# Mutating a minibinder against an adenine nucleotide alpha hydrolases-like protein

The target is a seed plant protein of the adenine nucleotide alpha hydrolases-like superfamily, or possibly one domain of it.

Target sequence: MATGDGKSVMVVGVDDSEQSTYALEWTLDRFFAPYAPNYPFKLFIVHAKPNAVSAVGLAGPGTAEVVPYVDADLKHTAAKVVEKAKAICQSRSVHGAVIEVFEGDARNILCEVVDKHHASILVVGSHGYGAIKRAVLGSTSDYCAHHAHCSVMIVKKPKIKV

Starting minibinder, 86 residues: SNEYTVEEMIEIYKTSIKVNIELYKLSKSKKLKKVISSLRDLLIKGLNKFINAYKNGDDQTLEDMYAFGLRKARVTEPLMREVEAE

Predicted starting complex, target first:
Amino acid sequence: MATGDGKSVMVVGVDDSEQSTYALEWTLDRFFAPYAPNYPFKLFIVHAKPNAVSAVGLAGPGTAEVVPYVDADLKHTAAKVVEKAKAICQSRSVHGAVIEVFEGDARNILCEVVDKHHASILVVGSHGYGAIKRAVLGSTSDYCAHHAHCSVMIVKKPKIKV
Amino acid sequence: SNEYTVEEMIEIYKTSIKVNIELYKLSKSKKLKKVISSLRDLLIKGLNKFINAYKNGDDQTLEDMYAFGLRKARVTEPLMREVEAE
């Protein structure tokens, strides 16, 4: 379960949601920044970029014309997610994180990356894109909790009370 | 606070549909008109699925249509620029 340098591996899943931003910040604040420069984990920050055809969704005549526009949006979104993850790491003086983007469904990608890197722990926010208040977990965190081949830490953003 | 509420998502869908209807009228290109009308139709179908998922407590579909709606609404900006460039 260790890398070539003897460290355990942590994977953090990110998208452009507030929930995933909080989860990354929480992780760096708890497990990285206090231990600099001798971090207890090798860190991979992973974004799953949806396939453009799949992201268009509702099959039928005429959907093909929209695909290039959706593809451009997904690429732009992925770039924003990567830049934000870099900024968050930089603001906490956390160096050496590897930021990866893979094309596919987040549920499958995160589980596959866990296997690829022999991760000891996968960190996800409680909800991905679209914070639906009634749901306890979003579809990605729920899937990962049931299927990932490592410990899964689900980080919940606290509510702000007035 | 949280991202968008159900009511706010419905408004995002409706606004995006309205904009695409107007872009269709303004567009001179047959190819661009096809893209605009396809996006409009996807947004209408998505809105209906979103509302039905909310009514039925289908949280998986609600989450999917939330992401779908935001993704399609963002595509309207480059379409606006292409229509303007005509």

The site includes a largely nonpolar helical surface, with target V56, V66, Y69, V70 and L74, and a mostly loop segment running from target H127 to S139. The starting binder meets it with helices 2 and 3. Every structure and binding outcome here comes from computer modeling, not measurement. Each trial mutates the best design so far, called the current lead.

Trial 1. Q60->D changes a helix 3 glutamine that only grazes target S139. The binder with this mutation is predicted to match the current lead, which stays in place. Aspartate also just reaches S139, so the exchange probably matters little to the interface.

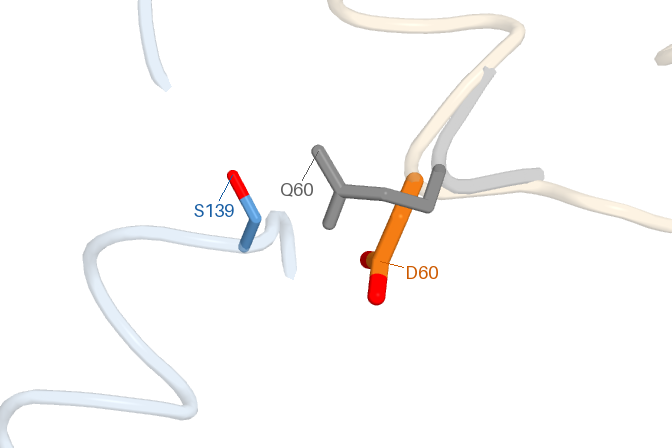
Binder Q60->D beside target S139, with the old side chain gray, the new one orange and the target blue. Dashes in these pictures mark polar contacts in a single prediction; the text goes by what most predictions agree on, which may be fewer bonds.

Trial 2. G57->I replaces a binder loop glycine that brushes target R134, and L79->Q replaces a helix 3 leucine resting on target Y69. In silico, the pair is expected to sharply lower affinity, and it is dropped. The variant cannot be placed reliably on the target. A stiffer loop or a lost nonpolar contact could be responsible, but the effects are not separated.

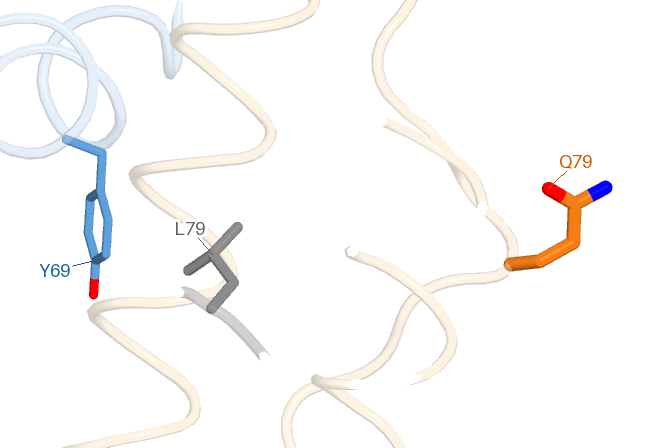
Binder L79->Q near target Y69, with the variant laid onto the current lead's pose.

Trial 3. L70->K alters a helix 3 leucine lying against target Y129. The mutation pushes predicted binding steeply downward and is discarded. Modeling finds no dependable arrangement for this complex. A plausible inference is that the tyrosine ring needs a nonpolar neighbor, and that a charged group is costly to shield from water there.

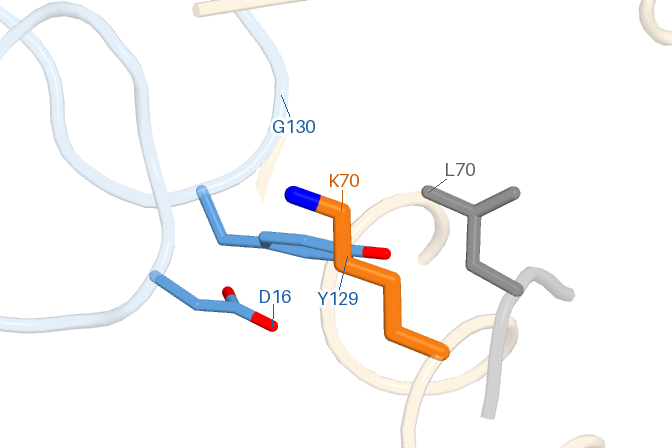
Binder L70->K superimposed on the current lead's pose, with target D16, Y129 and G130.

Trial 4. R71->I replaces a helix 3 arginine that touches target A55, V70 and L74. In simulations of the complex, the variant is predicted to bind more favorably and becomes the current lead. Isoleucine keeps the contacts with V70 and L74. Elsewhere, binder L42 gains target V56, while binder F68 leaves target L58. A compact hydrocarbon side chain probably suits this greasy patch better than a long, charged one.

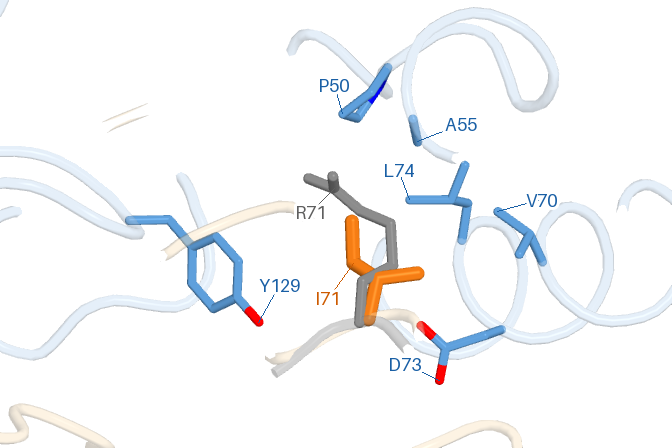
Binder R71->I among target A55, V70, D73, L74 and Y129.

Trial 5. D59->L and E82->V replace acids at opposite ends of helix 3. D59 forms a salt bridge with target R134, and E82 leans on target Y69 and hydrogen bonds to it. Modeling suggests that the binder loses affinity, so neither mutation is kept. L59 scarcely reaches target A135 and V82 has no lasting partner, although binder E3 now meets target Q19. Either lost polar interaction could account for the decline.

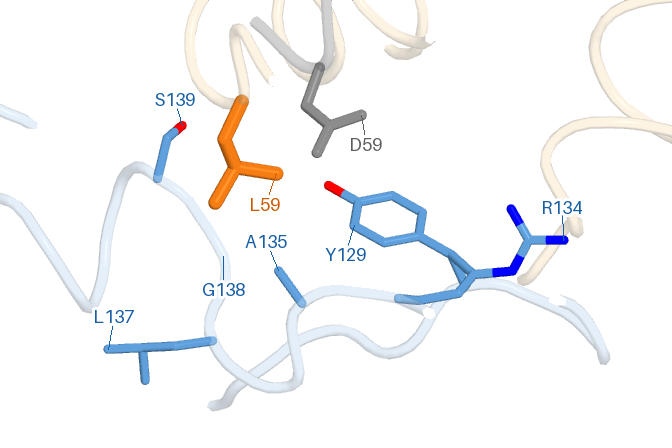
Binder D59->L with target R134, A135, L137 and their neighbors.

Trial 6. P78->K changes a helix 3 proline that has no stable target contact in the current lead. The binder with this mutation is predicted to outbind the current lead and takes its place. Lysine lies against target Y69, binder Q60 gains a hydrogen bond to target R107, and binder I71 reaches target D73. The lysine's methylene groups may cover the ring, and removing proline may also make the helix more regular.

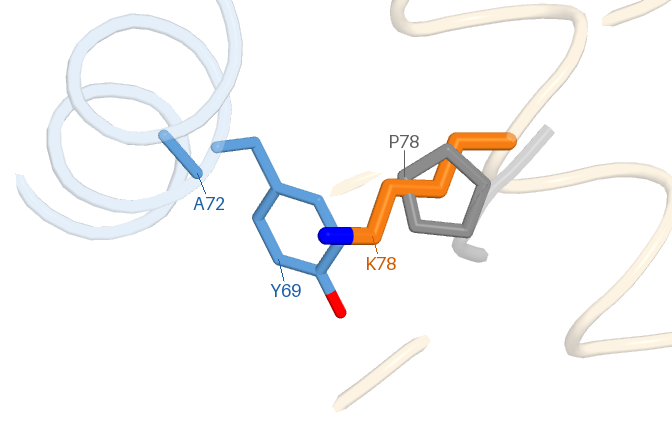
Binder P78->K beside target Y69 and A72.

Trial 7. L79->V shortens the helix 3 leucine that contacts target Y69. In silico, this is not expected to appreciably alter affinity, and leucine stays. Valine still reaches the ring, suggesting that a smaller aliphatic side chain is enough.

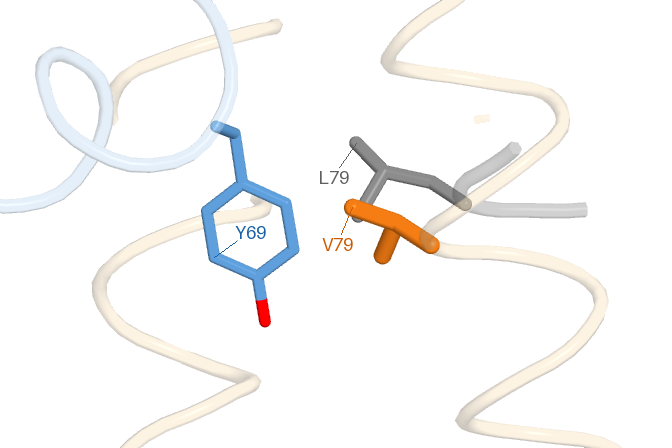
Binder L79->V next to target Y69.

Trial 8. D59->I replaces the helix 3 aspartate, which by now has no persistent target contact. The mutation moves predicted binding essentially nowhere and is not retained. Isoleucine finds no partner either, which probably explains why the position tolerates such different chemistry in this design.

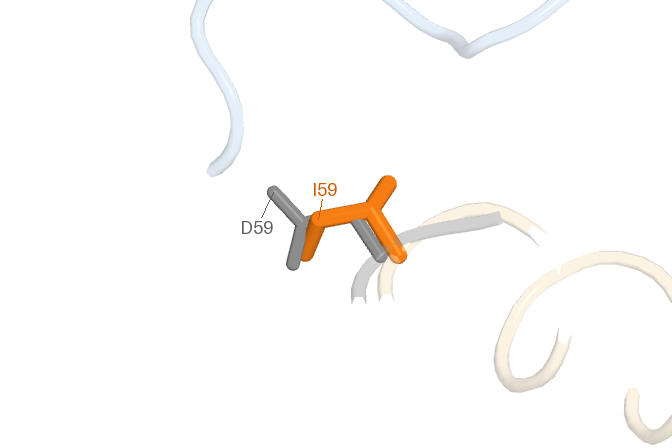
Binder D59->I, with no target residue close enough to be drawn.

Trial 9. K78->R exchanges the helix 3 lysine on target Y69 for another basic residue. In simulations, the variant is predicted to bind about as favorably as the current lead, which keeps lysine. Arginine rests on the same ring, so either long side chain seems able to supply the contact.

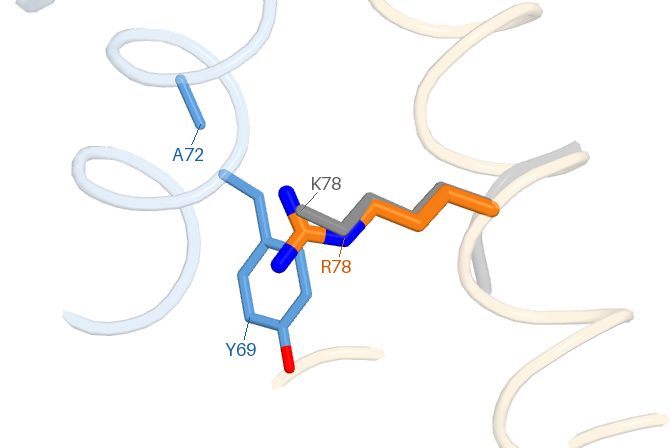
Binder K78->R beside target Y69 and A72.

Trial 10. S38->A removes a helix 2 hydroxyl that hydrogen bonds to the backbone of target G62, while Y66->A trims a helix 3 tyrosine that no longer holds a steady target contact. Modeling suggests that the binder gains affinity, and both mutations enter the current lead. Binder A38 sits against target G62, and binder A66 against target G130 and I132. Near the binder's N terminus, E3 now touches target K133, and Y4 forms backbone-to-backbone hydrogen bonds with target A131 and K133. Binder I71 loses target D73. Smaller side chains may let the target's loops fit more closely, but neither mutation can be credited alone.

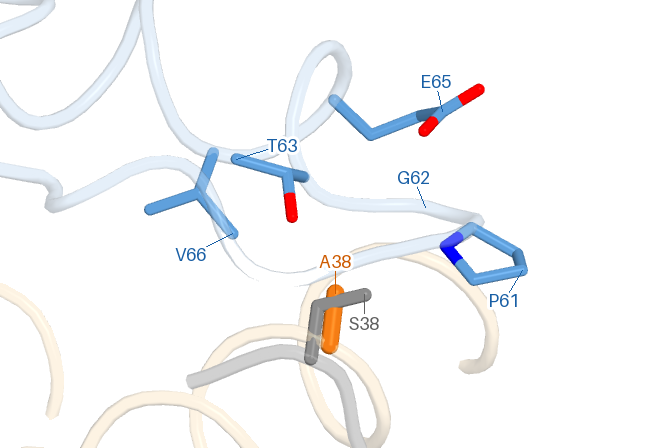
Binder S38->A with target P61, G62, T63, E65 and V66.

Trial 11. L39->M changes a helix 2 leucine in contact with target V66. The binder with methionine is predicted to match the current lead, so leucine remains. M39 still meets V66, while binder R74 gains a hydrogen bond to target T77 and binder I71 loses target V70. The two nonpolar side chains, similar in size, appear interchangeable here.

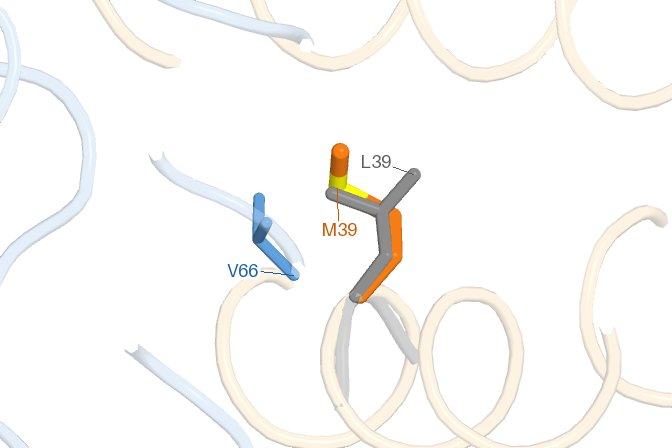
Binder L39->M next to target V66.

Trial 12. K45->N replaces a helix 2 lysine that lightly brushes target A59. In silico, affinity is expected to stay about the same, and the mutation is set aside. Asparagine contacts target L58. Binder E3 and R74 gain hydrogen bonds to target H127 and T77, respectively, while binder Q60 parts from target S139. These shifts may be minor or may offset one another.

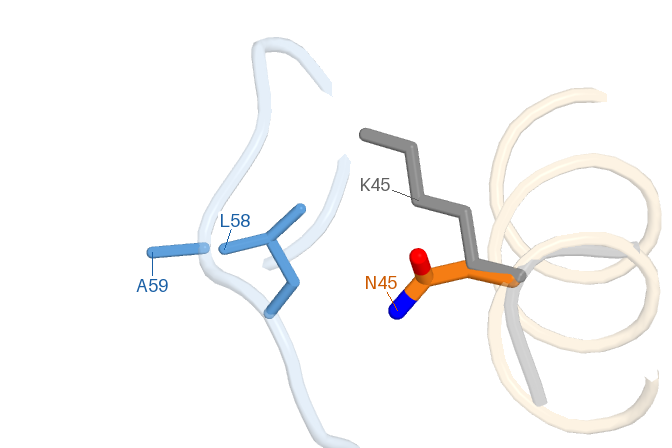
Binder K45->N near target L58 and A59.

Trial 13. M9->V alters a helix 1 methionine in marginal contact with target I132. Predicted binding moves neither up nor down to any real degree, and the current lead stands. Valine's contact is equally marginal, so the position probably contributes little. Elsewhere, binder E3 hydrogen bonds to target H127 and binder A66 loses target I132.

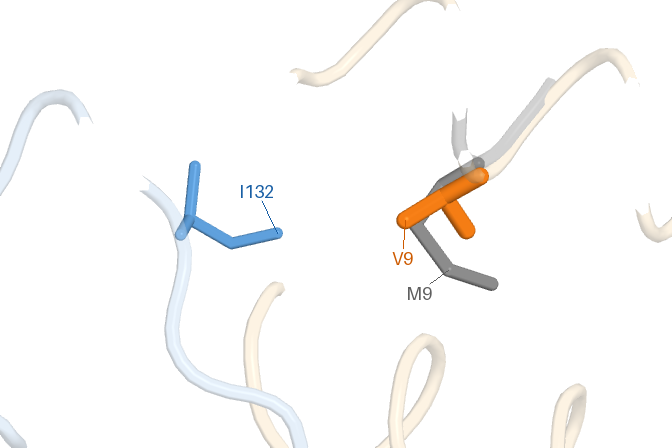
Binder M9->V near target I132.

Trial 14. N2->D changes a residue in the binder's N-terminal loop that touches target S17 and hydrogen bonds to the backbone of target E18. In simulations, the variant is predicted to bind about as favorably as the current lead and is not adopted. Aspartate keeps both interactions and presses against E18, but repulsion between the two acids may cancel any benefit.

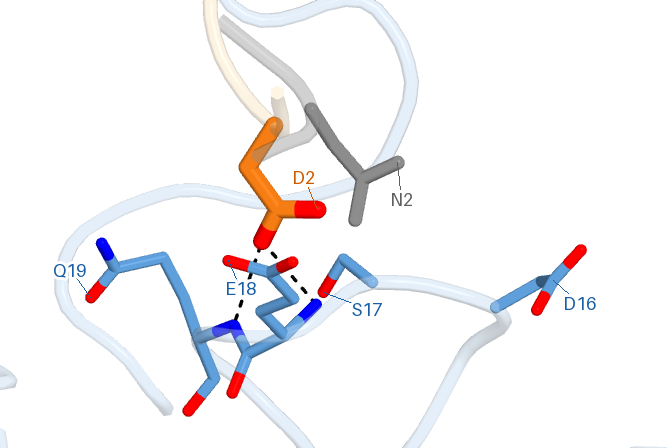
Binder N2->D with target D16, S17, E18 and Q19.

Trial 15. K45->E reverses the charge of the helix 2 lysine that skims target A59. Modeling suggests that the binder retains its affinity, and lysine is kept. Glutamate contacts target L58 and hydrogen bonds to its backbone, and binder R74 hydrogen bonds to target T77. The added contacts do not explain the unchanged result.

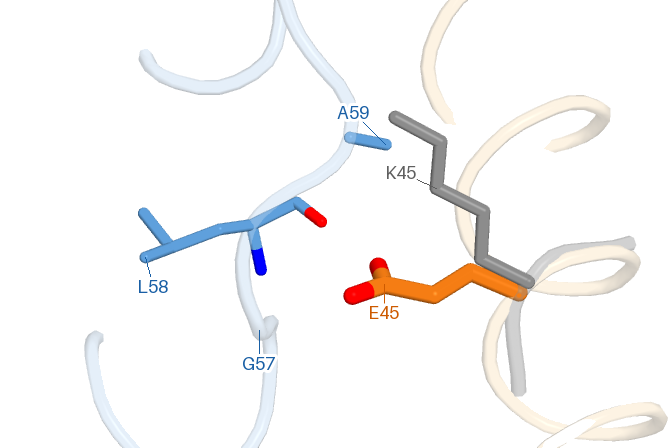
Binder K45->E near target G57, L58 and A59.

Trial 16. L70->Q and L79->Y replace helix 3 leucines that lie on target Y129 and Y69, respectively. The binder with both mutations is predicted to underperform the current lead, which is retained. Each new residue keeps its partner, but binder K78 leaves Y69, binder E82 loses its hydrogen bond to Y69, and binder Q60 leaves target S139. Glutamine may be too polar, or the new tyrosine may crowd its neighbors; the trial cannot distinguish these causes.

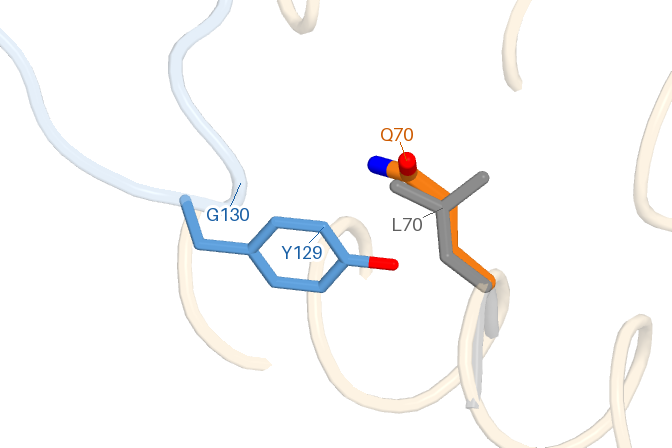
Binder L70->Q beside target Y129 and G130.

The best design overall is the one from trial 10. It carries S38->A, Y66->A, R71->I and P78->K, has a confidently modeled interface, and is predicted to bind far better than the start.

Final sequence: SNEYTVEEMIEIYKTSIKVNIELYKLSKSKKLKKVISALRDLLIKGLNKFINAYKNGDDQTLEDMAAFGLIKARVTEKLMREVEAE

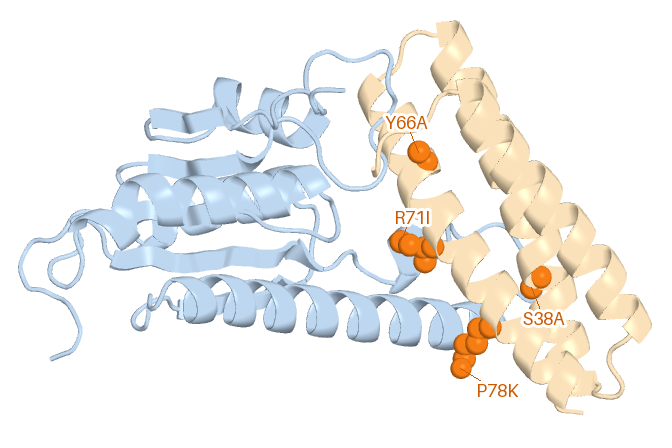
The final complex, with the target pale blue, the binder pale orange and the side chains that differ from the start as orange spheres.

The predictions favor a binder whose helix 3 presents nonpolar side chains: L70 to target Y129, I71 to target V70 and L74, and V75 and leucine or valine at 79 to target Y69. At binder position 78, they favor lysine or arginine over proline, again facing Y69. Helix 2 extends this surface with V35, L42 and leucine or methionine at 39. Alanines at binder positions 38 and 66 are favored as a pair beside the target's loops.

Polar contacts surround this core in the model. Binder D64 and R74 form salt bridges with target R107 and D73, and binder E63 and E82 hydrogen bond to target S139 and Y69. Binder K72 and the backbone of Y4 bond to the target's main chain. None of these residues is mutated alone, so their individual worth is uncertain. Binder positions 2, 9, 45, 59 and 60 tolerate the single mutations tried.

The predictions argue against lysine at binder position 70 and arginine at 71. They also disfavor the pairs G57->I with L79->Q, D59->L with E82->V, and L70->Q with L79->Y. In general, they favor keeping charge and polarity at the rim of this site and hydrocarbon at its center.